# A minibinder for a Vibrio ishigakensis D,D-carboxypeptidase family protein

Target sequence, possibly one domain of the protein: MSNQSPWLNTQLTGLCNSHLRELQLPEQQVLVHLDVASDLQALVEAAYAEGFELSVASGFRDFKRQKAIWDGKFTGLRPIQDSDGNPLDANALTAQEKLKAILRWSALPGGSRHHWGTDFDVYAKNHLPQDTKLQLEPWEYLRGHQASFYTWLKKNAPRFGFFFPYEKDKGGVAVEPWHISHKGISSAAMSTYSEVVLSAALLKHPVEGLDTVLEQLNTIYTQYIINISTD

Starting binder, 80 residues: LTPDQRRRIRRLIRAFRNFVAEAERALAAGAEAHATGNTDPQPQFYAPNNPDGAPYLLREGEELLAAVLRHIRAILRENQ

Predicted starting complex, target first:
């Protein structure tokens, strides 16, 4: 039975951080949901005990940061790619085509699970090769330098209350092996969330392509936001 | 107004109407939760168990209406 305070719409859409606290991990400080912090710390400790220096590449992301990424991709200032990772020329695409290509890999501002402080892109820092930048690409986790960490993580993350919302390609967001989510707290956020919460945030804080986003909002919500792996 | 502008304005008006409908659903859900002692998280529009519910609903409604009107104004200026 949950004793969690009700979610505010501004918390759900990344417009505030009142649901978060700082958590000191061995080599970084991260913002994390108040009720997720102890489980994340326990997961990190368990990983270190097995020889994996579990680190967070990306945790909490506010609306403003997600908007900068979205606007950059929608306007062509940032690269975009198809479902296979091949570069796309944004200038050759309609607004609807750009929206679909971007949503495979990037959340709509206000629609990111990273806004909740329950979701983390993780890696084993000590398994990253010398002078190598983590790319957050599936090959790194499936066959590359993160593969042994990923095998351990899949087996052990559930003991600490975490799951993989993008484990399988369900026609929404692409497969993200690095992405773990706290099941209990993120499920509470999702059950409070709605298409209305999303549209209100976007009307108050417009993004590039807003008319197209609003036109397709039901599809975005159903195909990219709530369409996750629950196992 | 062009047909495109009319369609876009109607979509904006519908977004505000959907907010009102969601607020009414949240009010009903909060009343049911109170009656049954359910402490699960409730929508922020209005919930009897949330002391910030009514001020939050008023603030969100005022901000959303202002945003809708700004967008409609912008559409109307496209013909200037």
């Amino acid at each position: 039975m949950s004793n969690q305070s009700p979610w505010l719409n501004t918390q759900l859409t990344g417009l505030c951080n009142s649901h978060l606290r700082e958590l000191q991990l061995p080599e970084q400080q991260v913002l994390v949901h108040l009720d997720v912090a102890s489980d994340l710390q326990a997961l990190v400790e368990a990983a270190y005990a097995e020889g994996f220096e579990l680190s967070v590449a990306s945790g909490f992301r506010d609306f403003k940061r997600q908007k900068a990424i979205w606007d950059g991709k929608f306007t062509g200032l940032r690269p975009i790619q198809d479902s296979d990772g091949n570069p796309l020329d944004a200038n050759a695409l309609t607004a609807q085509e750009k929206l679909k290509a971007i949503l495979r890999w990037s959340a709509l501002p206000g629609g990111s699970r990273h806004h909740w402080g329950t979701d983390f892109d993780v890696y084993a820092k000590n398994h990253l090769p010398q002078d190598t930048k983590l790319q957050l690409e599936p090959w790194e986790y499936l066959r590359g330098h993160q593969a042994s960490f990923y095998t351990w993580l899949k087996k052990n993350a559930p003991r600490f209350g975490f799951f993989f919302p993008y484990e399988k390609d369900k026609g929404g967001v692409a497969v993200e092996p690095w992405h773990i989510s706290h099941k209990g707290i993120s499920s509470a956020a999702m059950s409070t969330y709605s298409e209305v919460v999303l549209s209100a945030a976007l009307l108050k804080h417009p993004v590039e392509g807003l008319d197209t986003v609003l036109e397709q909002l039901n599809t975005i919500y159903t195909q990219y936001i709530i369409n996750i792996s629950t196992d | 107004l062009t047909p495109d502008q009319r369609r876009r304005i109607r979509r904006l008006i519908r977004a505000f109407r959907n907010f009102v409908a969601e607020a009414e659903r949240a009010l009903a859900a909060g009343a049911e939760a109170h009656a049954t002692g359910n402490t699960d998280p409730q929508p922020q529009f209005y919930a009897p168990n949330n002391p910030d519910g009514a001020p939050y609903l008023l603030r969100e409604g005022e901000e959303l209406l202002a945003a809708v009107l700004r967008h409609i104004r912008a559409i109307l200026r496209e013909n200037q």

The site has two parts: the target's N-terminal segment, from Gln4 to Asn9, and a mostly helical surface where nonpolar Val196, Ala200, Leu203 and Leu214 lie alongside charged Lys204, Asp211 and Glu215. All structures here are modelled, and effects on binding are predicted from those models rather than measured. Each variant is compared with its parent, the best design so far.

## The binder's loop and first helix

What happens with serine in place of Asp40, in a binder loop?

The result is a large predicted loss. Asp40 only grazes target Ser2, yet the variant cannot be placed on the target with confidence. So faint a contact does not explain the outcome, though the aspartate may help shape the loop. The parent stays.

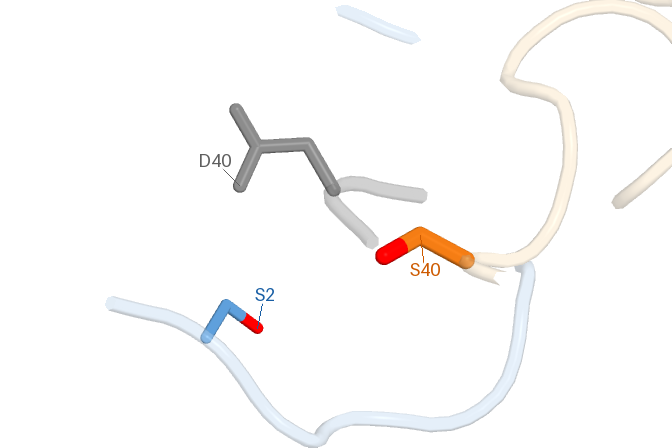
Serine (orange) in place of Asp40 (gray), overlaid on the parent's pose, with target Ser2 in blue. The close-ups each come from a single predicted structure, whose polar contacts are dashed; only those that persist from model to model count as bonds in the text.

How does the binder fare with isoleucine in place of Ala15, in helix 1?

Predicted binding is improved, and this variant becomes the parent. Alanine hardly reaches target Leu203, whereas isoleucine rests against both Leu203 and Ser199. Binder Leu12 also meets Leu203, while binder Asn50 leaves target Pro6. The larger nonpolar side chain probably fills space that alanine leaves open.

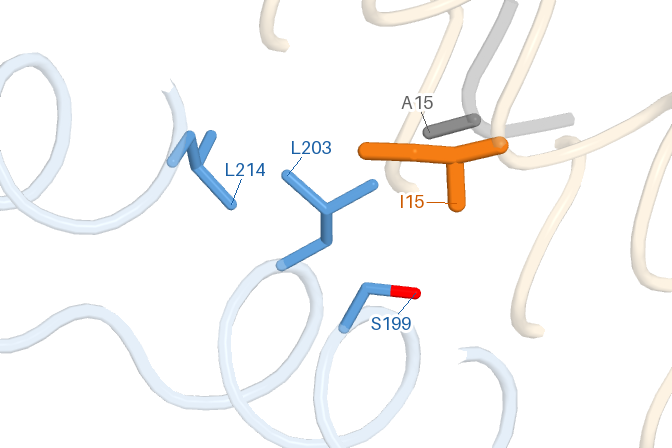
Isoleucine in place of Ala15, with target Ser199, Leu203 and Leu214.

## Polar contacts and the binder's third helix

What follows from lysine in place of Glu22 in helix 1, together with glycine in place of Glu63 in helix 3?

Predicted binding is essentially unchanged, and neither swap is kept. Position 22 loses its hydrogen bond to target Ser194 but still touches Val196, and position 63 loses its salt bridge to target Lys204. New contacts may compensate: binder Glu60 hydrogen-bonds to target Asn9, and binder His71 meets target Pro206.

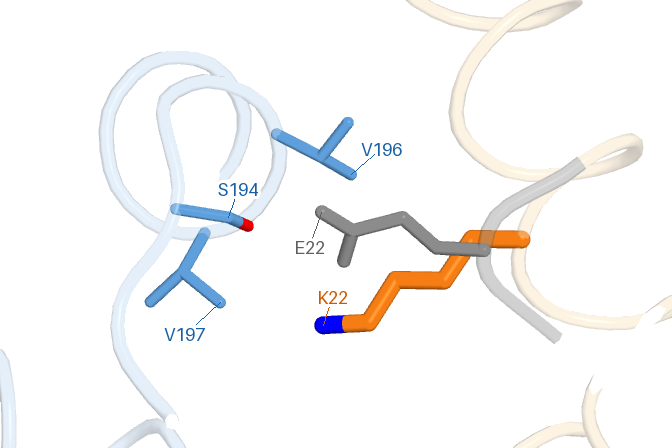
Lysine in place of Glu22, with target Ser194, Val196 and Val197.

What does glutamate in place of Asp52 do in helix 3?

The swap is predicted to be harmless, but it is not carried forward. It preserves the charge, and neither side chain has a lasting contact with the target.

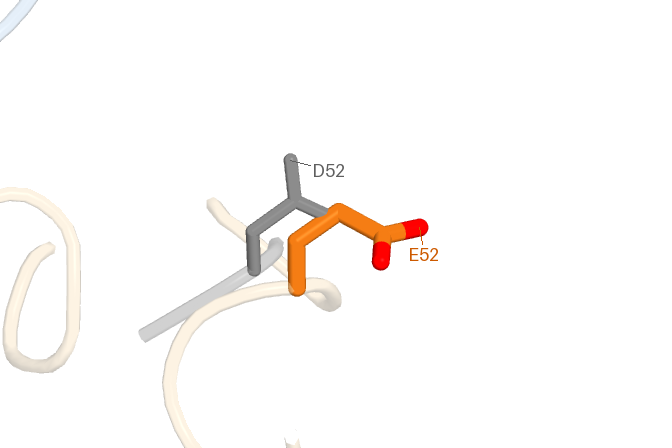
Glutamate in place of Asp52, with no target residue near enough to show.

How does a variant with isoleucine in place of Ala67 and glycine in place of His71, both in helix 3, compare?

Predicted binding is sharply reduced, so the parent stays. Isoleucine touches target Leu203 and Lys204 as alanine does, but glycine gives up the histidine's packing against Leu203 and its hydrogen bond to that residue's backbone. New salt bridges, from binder Arg7 to target Glu215 and binder Arg11 to target Asp211, do not make up the difference. Losing histidine is a plausible cause, but crowding at position 67 could also contribute.

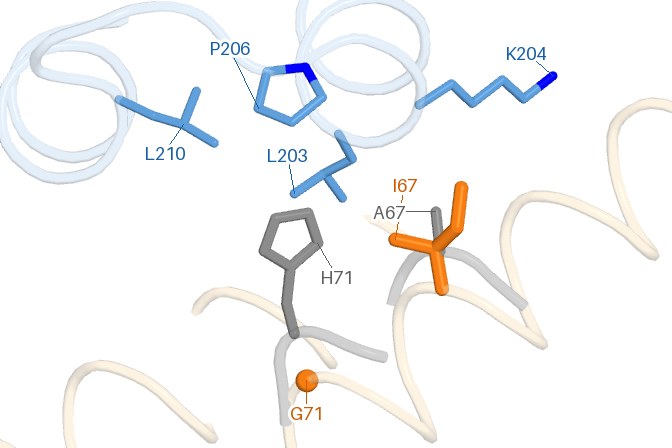
Isoleucine in place of Ala67 and glycine in place of His71, with target Leu203, Lys204, Pro206 and Leu210.

## Near target Val196 and the N-terminal segment

What comes of aspartate in place of Asn18 in helix 1, plus leucine in place of Pro43 in helix 2?

The pair brings a large predicted gain, and both swaps enter the parent. Their own contacts do not explain it: before and after, position 18 only brushes target Val196 and position 43 has no stable partner. Binder Gln42, however, now lies against target Pro6 and Trp7 and hydrogen-bonds to the Trp7 backbone. Removing proline may let helix 2 settle differently, but neither swap can be credited alone.

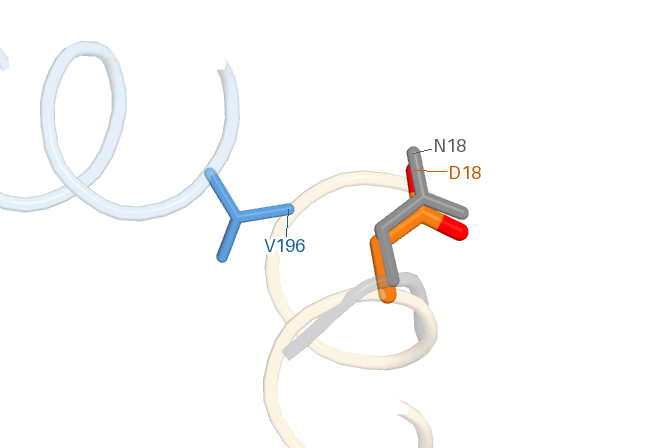
Aspartate in place of Asn18, with target Val196.

What is the effect of threonine in place of Tyr56 and aspartate in place of Glu60, both in helix 3?

Predicted binding is about the same, and the parent is retained. Threonine loses the tyrosine's contact with target Leu8 and its hydrogen bond to the Asn9 backbone. The shorter aspartate gives up a hydrogen bond to target Asn9 and a salt bridge to Lys204. These contacts may add little overall, perhaps because exposed polar groups can bond to water instead.

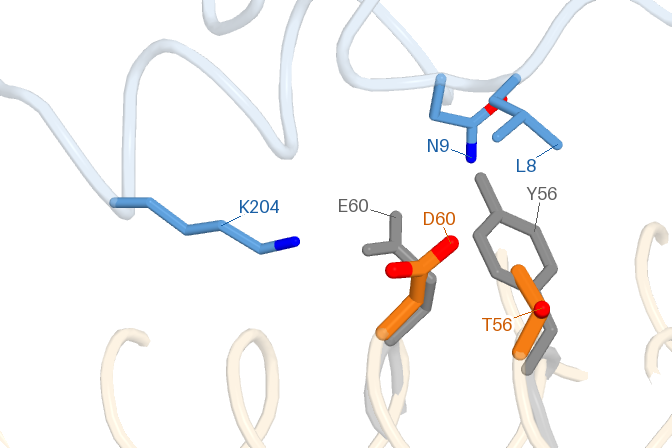
Aspartate in place of Glu60 and threonine in place of Tyr56, with target Leu8, Asn9 and Lys204.

## The target helix from Val196 to Lys204

How does methionine in place of Leu64, in the binder's helix 3, affect the design?

It is predicted to be harmless, though it is not adopted. Flexible and similar in size, methionine covers target Ala200 and Leu203 as leucine does. Shifts elsewhere may balance out: binder Arg11 gains a salt bridge and a backbone hydrogen bond with target Asp211, and binder Phe19 reaches Ala200, while binder Ile15 loses target Ser199 and Leu203.

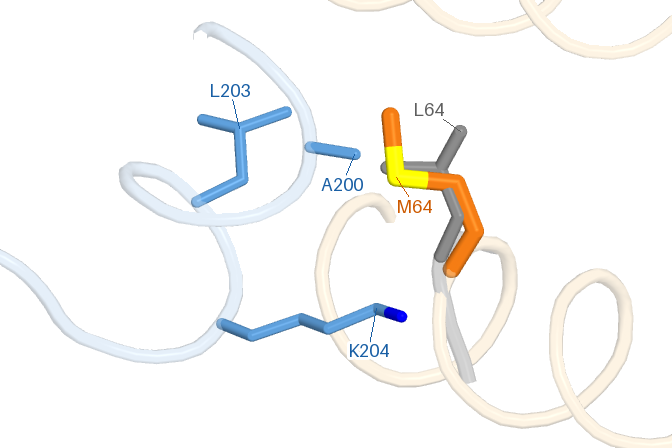
Methionine in place of Leu64, with target Ala200, Leu203 and Lys204.

And what about tryptophan in place of Leu64?

This swap gives a predicted loss, and leucine remains. Tryptophan keeps target Ala200 but trades Leu203 for Val196 and Ser199, and binder Glu63 loses its packing against target Lys204. Since methionine is tolerated, the likely difficulty is a ring too bulky to fit beside Leu203.

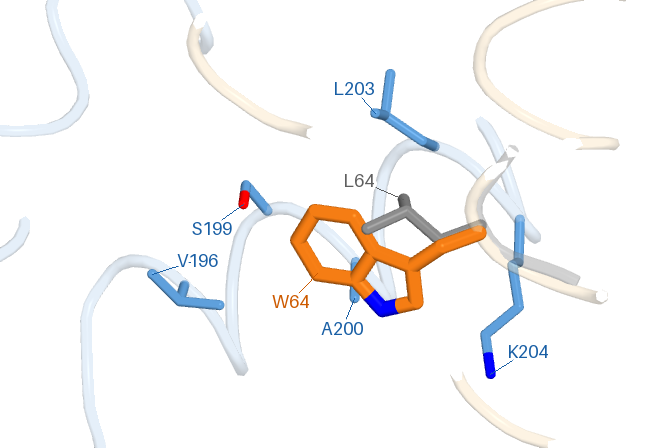
Tryptophan in place of Leu64, with target Val196, Ser199, Ala200, Leu203 and Lys204.

What happens with glutamate in place of Asp18, in helix 1?

Predicted binding is unchanged, and aspartate stays. Both acids merely skim target Val196, so the extra length seems to matter little.

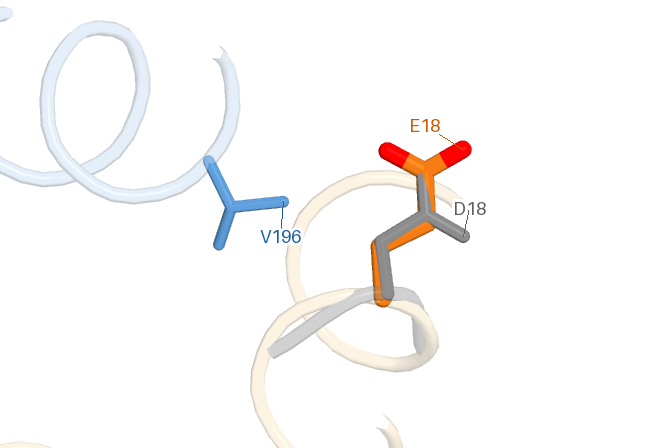
Glutamate in place of Asp18, with target Val196.

How does the binder respond to arginine in place of Ala67, in helix 3?

Arginine is predicted to be harmful and is not kept. It meets the same target residues as alanine, Leu203 and Lys204, so the contacts alone do not explain the loss. Its bulk, or its positive charge beside that lysine, may be unfavorable.

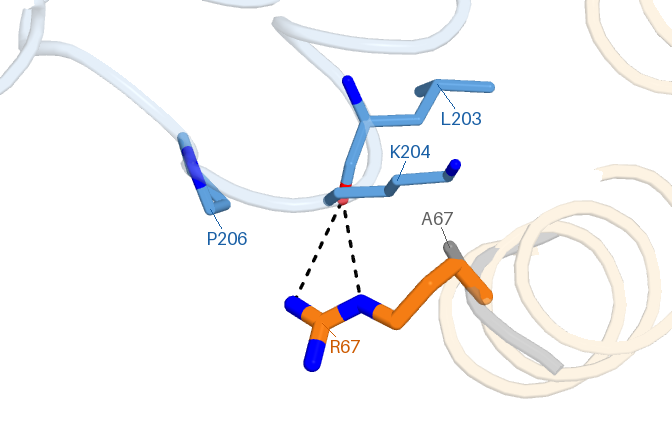
Arginine in place of Ala67, with target Leu203, Lys204 and Pro206.

What results from phenylalanine in place of Ile15 in helix 1, with glutamine in place of Glu63 in helix 3?

There is no clear predicted gain or loss, and the parent stands. The ring retains target Ser199 and Leu203 and extends to Leu214 and Leu217. Neutral glutamine still lies against target Lys204 but cannot form the salt bridge. The effects may cancel, or both may be small.

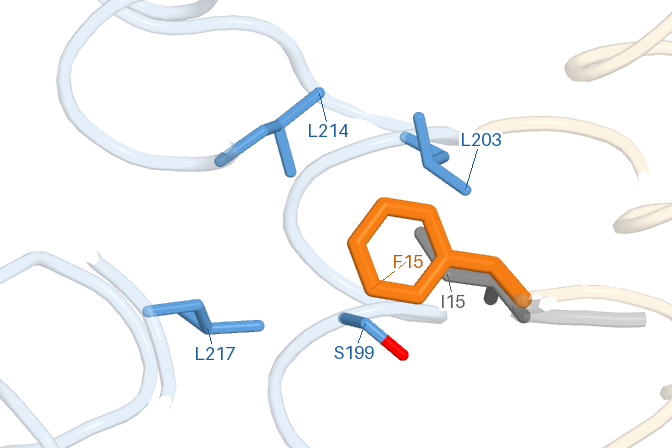
Phenylalanine in place of Ile15, with target Ser199, Leu203, Leu214 and Leu217.

## The binder's second helix and the flanks of the site

What does methionine in place of Phe45 do in helix 2?

It leaves predicted binding unchanged, and phenylalanine stays. Both side chains sit against target Pro6 and Leu8, suggesting that this patch accepts a nonpolar partner with or without a ring.

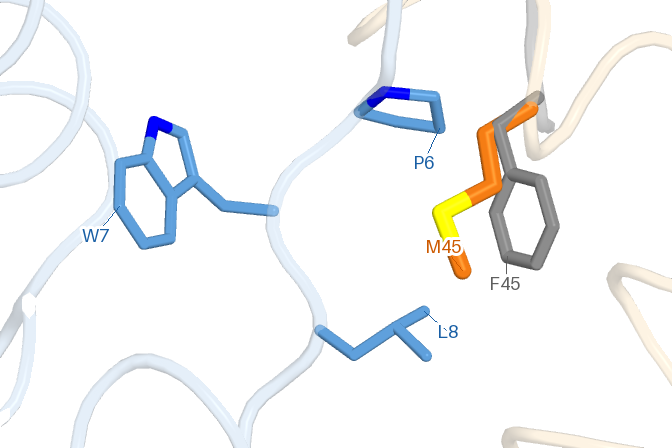
Methionine in place of Phe45, with target Pro6, Trp7 and Leu8.

How does leucine in place of Arg11 in helix 1 fare alongside aspartate in place of Phe45?

Together they are predicted to be very harmful, and both are dropped. Leucine preserves the arginine's contacts with target Leu214 and Glu215, while aspartate keeps target Pro6 but loses Leu8. Binder Pro41 and Gln42 let go of target Gln4 and Trp7 respectively, although Gln42 gains a hydrogen bond to target Thr192. Binder Asp4 also ends up near the like charge of Glu215. An acid on a nonpolar patch and the removal of a positive charge near Glu215 could both be costly.

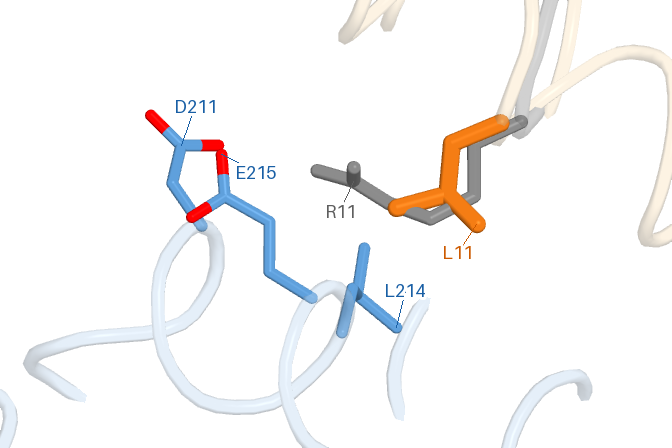
Leucine in place of Arg11, with target Asp211, Leu214 and Glu215.

What comes of tyrosine in place of Pro41 in helix 2, combined with threonine in place of Tyr56 in helix 3?

Predicted binding is greatly reduced, and the parent is kept. Position 41 loses target Gln4, and position 56 loses target Leu8 and Asn9. Binder Gln42 gives up target Pro6 and its bond to the Trp7 backbone, and binder Phe19 leaves target Val196, though binder Pro51 picks up Pro6 and Leu8. Because Thr56 is tolerated in the earlier pairing, suspicion falls on Tyr41, but no variant tests it alone.

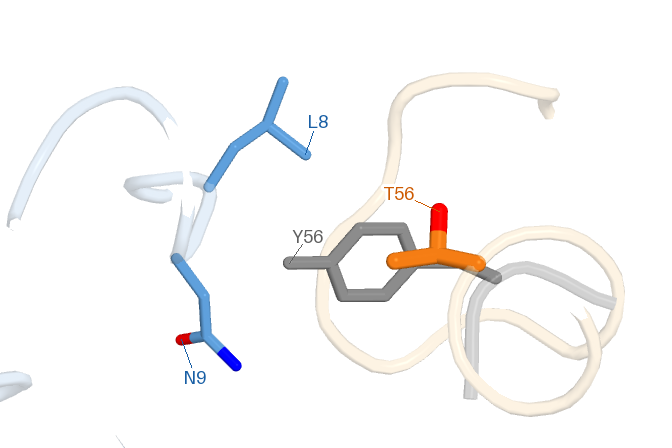
Threonine in place of Tyr56, with target Leu8 and Asn9.

## The whole interface

The best design carries isoleucine in place of Ala15, aspartate in place of Asn18 and leucine in place of Pro43. It shows a large predicted gain over the start, with a confidently modelled interface.

Final sequence: LTPDQRRRIRRLIRIFRDFVAEAERALAAGAEAHATGNTDPQLQFYAPNNPDGAPYLLREGEELLAAVLRHIRAILRENQ

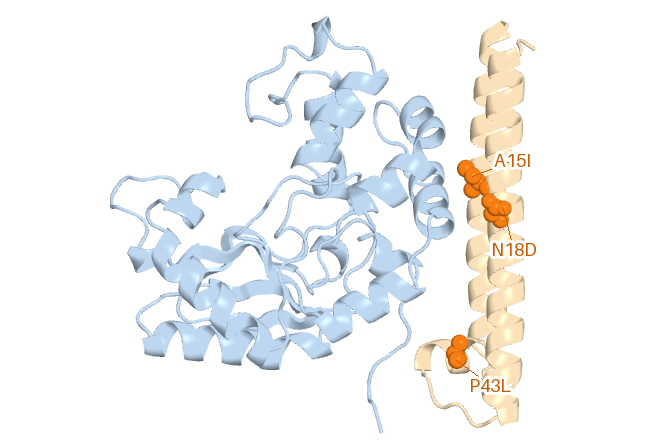
The final complex, with the target pale blue, the binder pale orange and side chains that differ from the start as orange spheres.

The predictions favor a binder that surrounds target Leu203 with well-fitted side chains: a nonpolar residue larger than alanine at position 15, leucine or methionine at 64, a small alanine at 67 and, probably, a hydrogen-bonding histidine at 71. Against the target's N-terminal segment, they favor binder Pro41, a nonpolar residue at 45, and Gln42 bonded to the backbone of target Trp7, a contact that appears when Asp18 and Leu43 arrive together. The binder's polar contacts at 22, 56, 60 and 63 look more negotiable in the combinations tried.

The single swaps to avoid are serine at 40, tryptophan at 64 and arginine at 67. The predictions also weigh against Ile67 with Gly71, Leu11 with Asp45, and Tyr41 with Thr56, pairs that each strip contacts from target Leu203 or the N-terminal segment.